Scientist: The target is a bacterial EthD domain-containing protein, and the site is a mostly helical surface with some strand and loop residues. The binder is a nanobody, and numbering runs sequentially along each chain.

Target: MIKLSILLARKKELSHEEFVTYHKTNHAQLFASIPVVKKYVKKYVQCHSLLENPPGLPAPAYDGITEIWLDDMEALGKVFTDEQYMAIIRPDEGKFIDLQGCSFLISTENQVI

Starting binder: QVQLQESGGGLVQAGSSLRLACAATGSLLSLFSVGWYRQAPGKQRGMVAIIYRDGDTEYADSVKGRFTISRDNAKNTVYLQMNSLKPEDTATYYCHAVTMTYVGGKLPIDDYWGQGTQVTVSS

A model of the two together, with the target as the first chain:
Amino acid sequence: MIKLSILLARKKELSHEEFVTYHKTNHAQLFASIPVVKKYVKKYVQCHSLLENPPGLPAPAYDGITEIWLDDMEALGKVFTDEQYMAIIRPDEGKFIDLQGCSFLISTENQVI
Amino acid sequence: QVQLQESGGGLVQAGSSLRLACAATGSLLSLFSVGWYRQAPGKQRGMVAIIYRDGDTEYADSVKGRFTISRDNAKNTVYLQMNSLKPEDTATYYCHAVTMTYVGGKLPIDDYWGQGTQVTVSS
Repeated sequence: MIKLSILLARKKELSHEEFVTYHKTNHAQLFASIPVVKKYVKKYVQCHSLLENPPGLPAPAYDGITEIWLDDMEALGKVFTDEQYMAIIRPDEGKFIDLQGCSFLISTENQVI
Repeated sequence: QVQLQESGGGLVQAGSSLRLACAATGSLLSLFSVGWYRQAPGKQRGMVAIIYRDGDTEYADSVKGRFTISRDNAKNTVYLQMNSLKPEDTATYYCHAVTMTYVGGKLPIDDYWGQGTQVTVSS
């Protein structure tokens, strides 16, 4: 089991609230509708930053995190190279995400609690 | 850089079989997910079958049980065996090879399409 975390920067034209709304509604529905996603994505979680961090922490660097669980790197490749994913999901990202401002992490989990 | 050449199309009667081949130059197809797609006049291109790098396969519902995709790494070729052909299988069939590359610190893809081979099934 691996997890892909995408640290998301919103498009400058959007407020944080507009980004969150689009992500939770339009984009989430499209993502969940893709057959390759239904087959290979084990869990999909959207995280959205609170607008301010507590005193002593730097301001939030990102507007959110998309977290996607897959069995392995081959499953990740199957999703991201899928023709419907490329035709539907990737263009929709361009409507609300600043793709150049995003960061990517592929990880494994160790649940301590 | 990578070139794909389809072959094996033709005109056949309903109930017949054909085997399409997609041969590659410029890279090894074992590094790619390879798929067959088809497009009939006036319709959108649709997936027919995919063989992934790990050997897993996917089929469109309309071809399950009739079509089989396979890979021959020694010949650097992917095949589509099409049995029990129907008039609705009439289309141009395209080979598509795709892989992820991690160049530039992003999750980009490289993909390549063949020129297509015509399959016509008469009733």

Colleague: All structures and binding effects here are computed, with no experimental measurements behind them.

Scientist: If D54P in CDR2 and Y102F in CDR3 go into the binder, is the complex more or less stable?

Colleague: Far less stable, by prediction, with no reliable pose. Binder D54 normally forms a salt bridge with target K78, while Y102 only grazes target M73 and L76. Proline removes the charge and restricts the backbone, making it the likelier cause, though neither substitution is isolated.

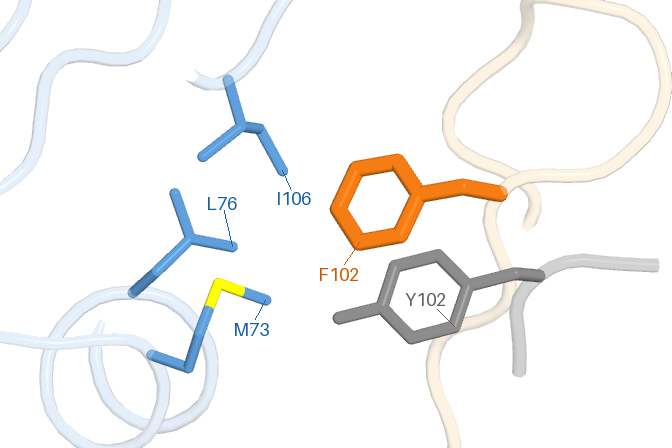
Binder Y102F near target M73, L76 and I106, with the old side chain gray, the new one orange and target residues blue. Here and below, any dashes link polar atoms that lie close in one sampled model; some don't hold up in repeat predictions, and the text doesn't count them.

Scientist: Would Y52K with M100I count as affinity-maturing?

Colleague: No, predicted affinity erodes sharply, and the binder's placement becomes uncertain. Originally, its Y52 in CDR2 rests against target K78, and its M100 in CDR3 against target F80. The new lysine may repel K78, and branched isoleucine may fit poorly where flexible methionine lies.

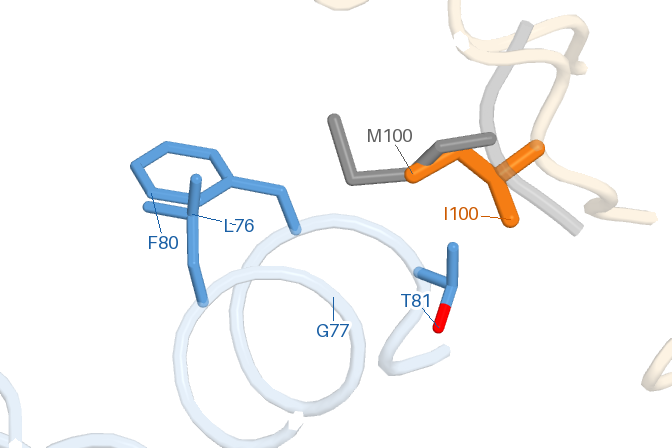
Binder M100I beside target L76, G77, F80 and T81.

Scientist: If the binder carries D56Y and V98L, does binding get stronger?

Colleague: No, it is expected to weaken greatly, and no convincing pose emerges. Tyrosine cannot keep the salt bridge from binder D56 to target K78, and leucine reshapes a CDR3 side chain lying against target T81. Either could be responsible.

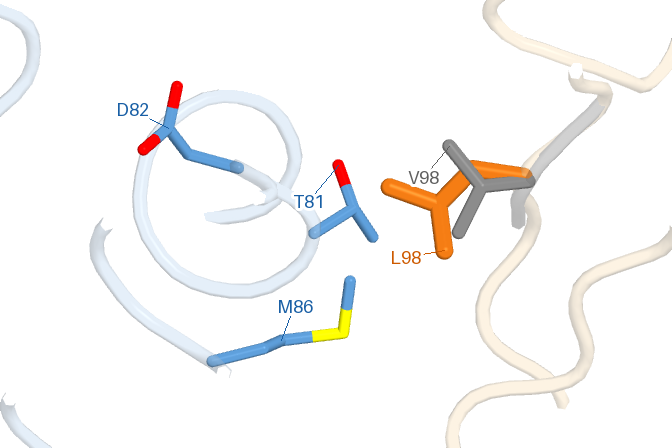
Binder V98L laid onto the earlier pose, near target T81, D82 and M86.

Scientist: Do M100L and L107I, both in CDR3, reduce affinity?

Colleague: No, computed affinity stays about level, so the starting design remains the running best. Binder position 100 trades target F80 for G77 and T81. Binder position 107 keeps target F104 but loses L4 and F80. Both substitutions could be neutral, or their effects could cancel.

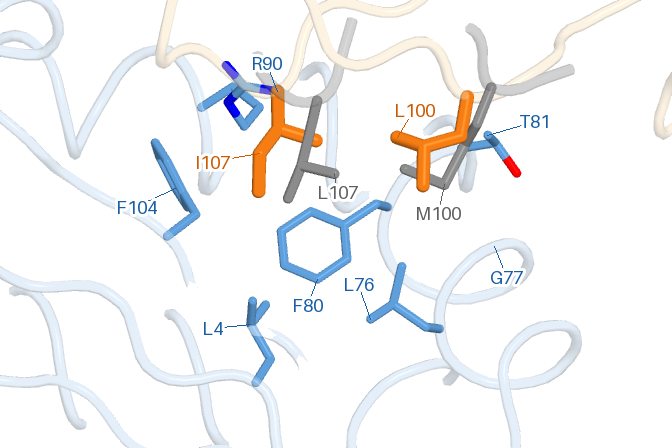
Binder M100L and L107I among target L4, G77, F80, T81 and F104.

Scientist: Do V98I and I109V in CDR3 damage binding?

Colleague: They don't; predicted binding improves, and this candidate becomes the running best. Binder I98 keeps target T81 and also reaches M86, while the smaller V109 still touches both. Framework Y37 loses its contact with target E83. Shifting bulk between the two positions may improve the fit, but the credit belongs to the pair.

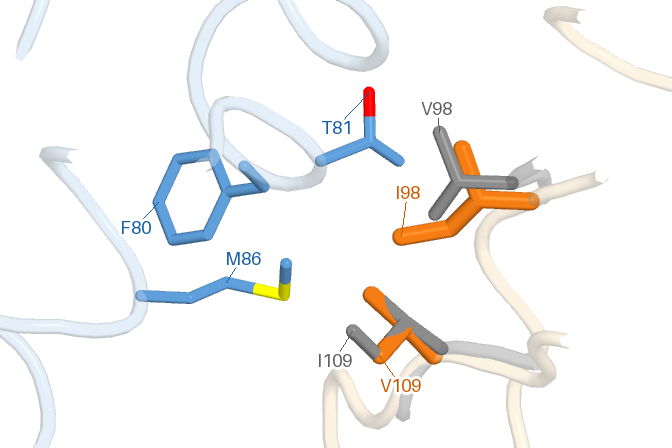
Binder V98I and I109V beside target F80, T81 and M86.

Scientist: Does adding S33A in CDR1 and G105F in CDR3 strengthen binding?

Colleague: No, modelled binding gets much weaker, without a dependable pose. Binder S33 only brushes target T81, as G105 does target F104, so lost contacts explain little. Phenylalanine might crowd the interface, or the loop might need glycine's flexibility.

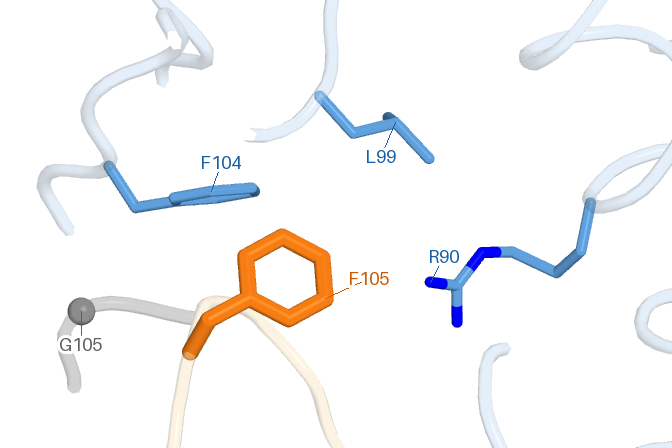
Binder G105F laid onto the earlier pose, near target R90, L99 and F104.

Scientist: With L107K alone, is the complex more or less stable?

Colleague: Much less stable in the prediction, which finds no trustworthy arrangement. Binder L107 nestles against target L4, F80 and F104, and makes a backbone hydrogen bond with target R90. Burying a charge in that hydrophobic patch is probably costly.

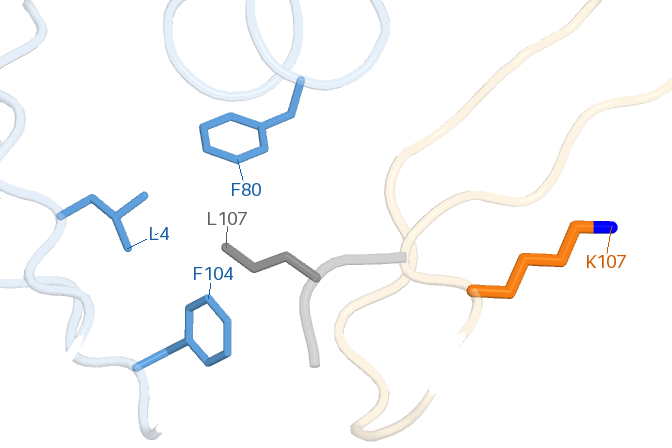
Binder L107K laid onto the earlier pose, among target L4, F80 and F104.

Scientist: Would L107V mature affinity?

Colleague: No, it erodes predicted affinity. Valine holds no steady contact with the target, losing both leucine's packing and the backbone hydrogen bond. Hydrophobic character alone seems insufficient here; the side chain apparently needs reach too.

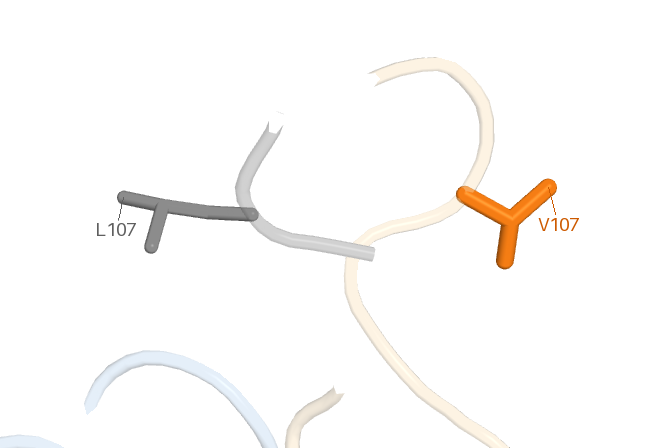
Binder L107V, with the old binder laid onto the new pose and no target residue close enough to draw.

Scientist: If the binder carries Y52F and D54M, does it bind more strongly?

Colleague: No, it is predicted to bind far more weakly, with its pose unresolved. Both original residues engage target K78. Phenylalanine keeps the ring but drops the hydroxyl, and methionine cannot form a salt bridge. The missing charge is a plausible cause, though the hydroxyl may matter too.

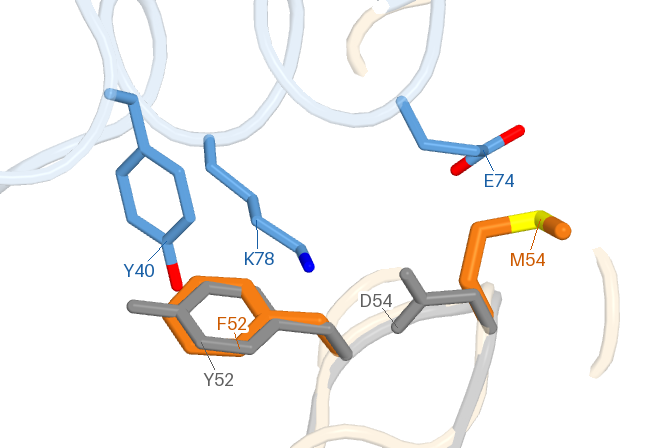
Binder Y52F and D54M laid onto the earlier pose, near target Y40, E74 and K78.

Scientist: Do R53Q and D54E in CDR2 reduce affinity?

Colleague: Yes, computed affinity falls steeply, and no clear pose remains. Binder R53 lies against target E74 and forms a salt bridge that neutral glutamine cannot replace. Glutamate at 54 keeps its charge, but its extra length may misalign it with target K78.

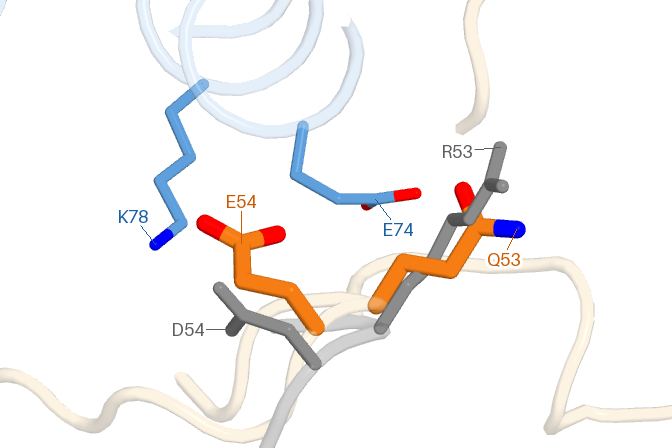
Binder R53Q and D54E laid onto the earlier pose, near target E74 and K78.

Scientist: Assess whether Y52W with D56G damages binding.

Colleague: It does; predicted binding suffers badly, and the binder cannot be placed reliably. Again, both original residues meet target K78. Glycine removes a salt bridge and may loosen the loop, while tryptophan may be too bulky for tyrosine's place.

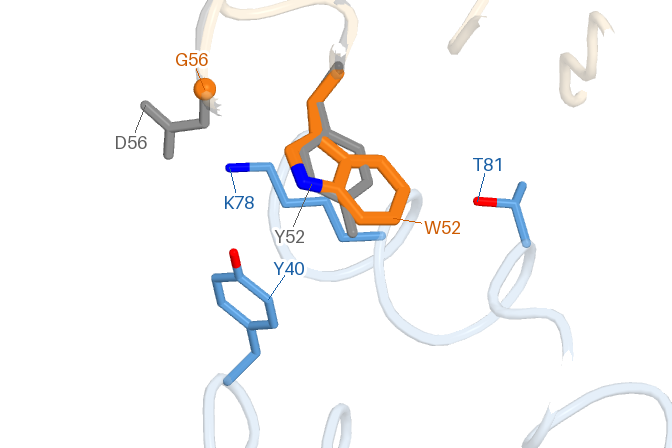
Binder Y52W and D56G laid onto the earlier pose, near target Y40, K78 and T81.

Scientist: Does M100L by itself strengthen binding?

Colleague: Yes, it strengthens modelled binding and joins the running best. In this background, methionine and leucine both touch target L76, G77 and F80, so the contacts don't explain the gain. Less flexible leucine may pay a smaller price for settling against the helix. L107I may have masked this benefit earlier, though that background differs.

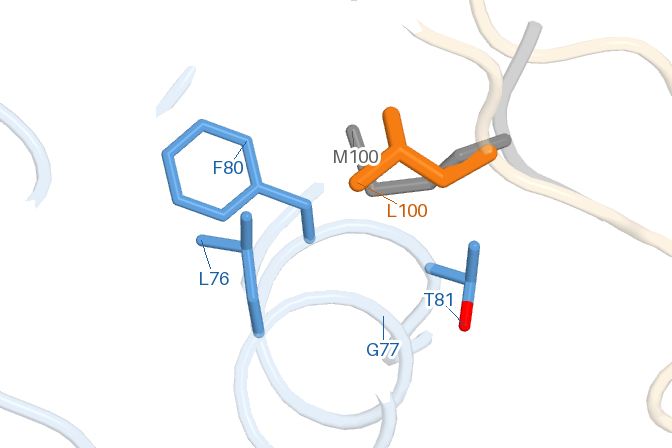
Binder M100L beside target L76, G77, F80 and T81.

Scientist: If R53K and G105M go in, is the complex more or less stable?

Colleague: It is predicted to be far less stable, with no credible pose. Lysine keeps the positive charge but may not pair with target E74 as arginine does. Methionine adds bulk where binder G105 skims target F104, which could also contribute.

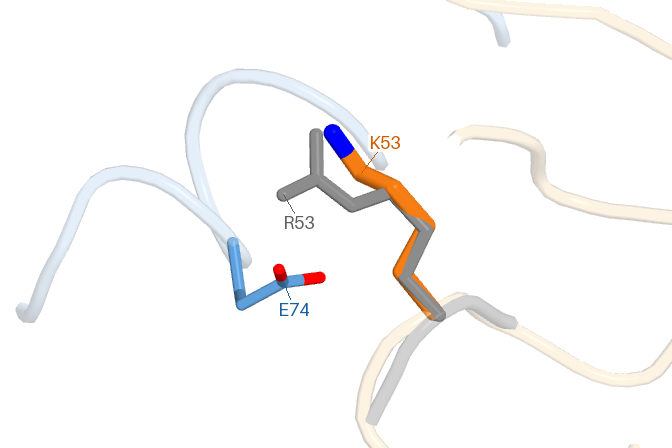
Binder R53K beside target E74.

Scientist: Would Y52K with D56N be an affinity-maturing change?

Colleague: No, expected affinity drops heavily, and the pose is uncertain. Around target K78, the binder exchanges an aromatic ring for a positive charge and an acid for a neutral amide. That probably makes the surroundings unwelcoming to the target's lysine.

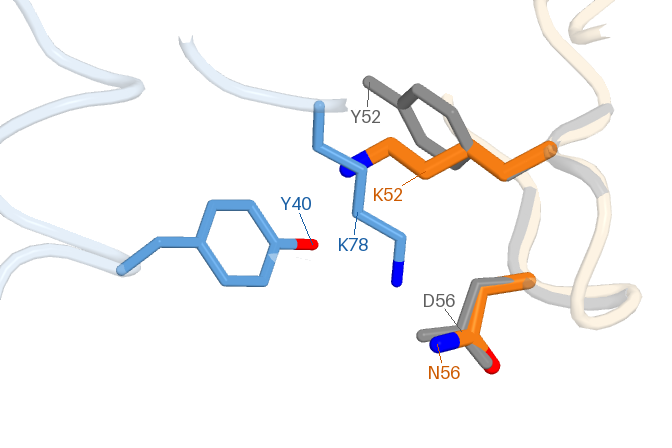
Binder Y52K and D56N laid onto the earlier pose, near target Y40 and K78.

Scientist: With E58K in CDR2 and D111Q in CDR3, does binding get stronger?

Colleague: Yes, it is predicted to get stronger, and both enter the running best. Binder position 58 gives up a salt bridge with target K39 and now just grazes target D82. Binder position 111 has no steady target contact before or after. The contacts don't explain the improvement; a less negative binder may suit nearby target acids, but neither substitution is tested alone.

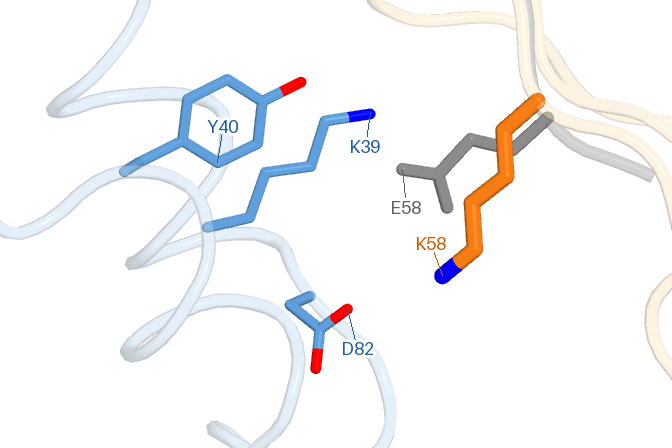
Binder E58K near target K39, Y40 and D82.

Scientist: Does R53K on its own reduce affinity?

Colleague: Yes, it reduces predicted affinity, so arginine stays. Lysine still lies against target E74 but loses the salt bridge, and binder D54 now sits close to that same acid. Arginine's longer, broader charged end probably both pairs with E74 and offsets repulsion between the acids.

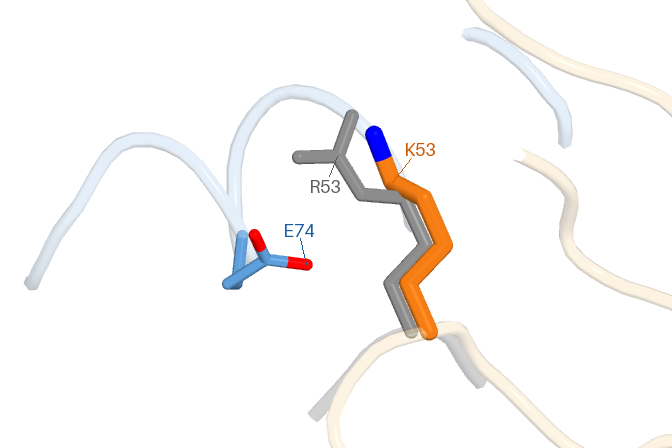
Binder R53K next to target E74.

Scientist: Which design comes out best overall?

Colleague: The one carrying E58K, V98I, M100L, I109V and D111Q. Its predicted binding is far better than the starting design's, with moderate confidence in the modelled interface.

Final binder: QVQLQESGGGLVQAGSSLRLACAATGSLLSLFSVGWYRQAPGKQRGMVAIIYRDGDTKYADSVKGRFTISRDNAKNTVYLQMNSLKPEDTATYYCHAITLTYVGGKLPVDQYWGQGTQVTVSS

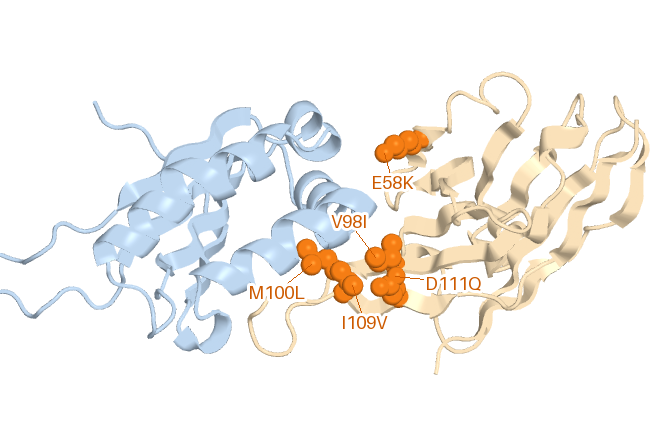
The whole final complex, with the target pale blue, the binder pale orange and side chains that differ from the start as orange spheres.

Scientist: What does this target want from a binder?

Colleague: The predictions favor a charge-matched CDR2: arginine at 53 for target E74, and tyrosine at 52 with aspartates at 54 and 56 around target K78. Every candidate altering that group fares worse, although only position 53 is changed in isolation.

In CDR3 they favor carefully sized hydrophobic side chains: leucine at 100 against target L76, G77 and F80, leucine at 107 against target F80 and F104, and isoleucine at 98 paired with valine at 109 around target M86. Binder K106 lies along target L99 and Q100 and, like L107, makes a backbone hydrogen bond with target R90. Outside this core, binder K58 and Q111 are favored together, so not every salt bridge needs keeping.

The predictions argue against stripping the charges at binder 53, 54 and 56, against shortening or charging 107 and, more tentatively, against adding bulk at 105.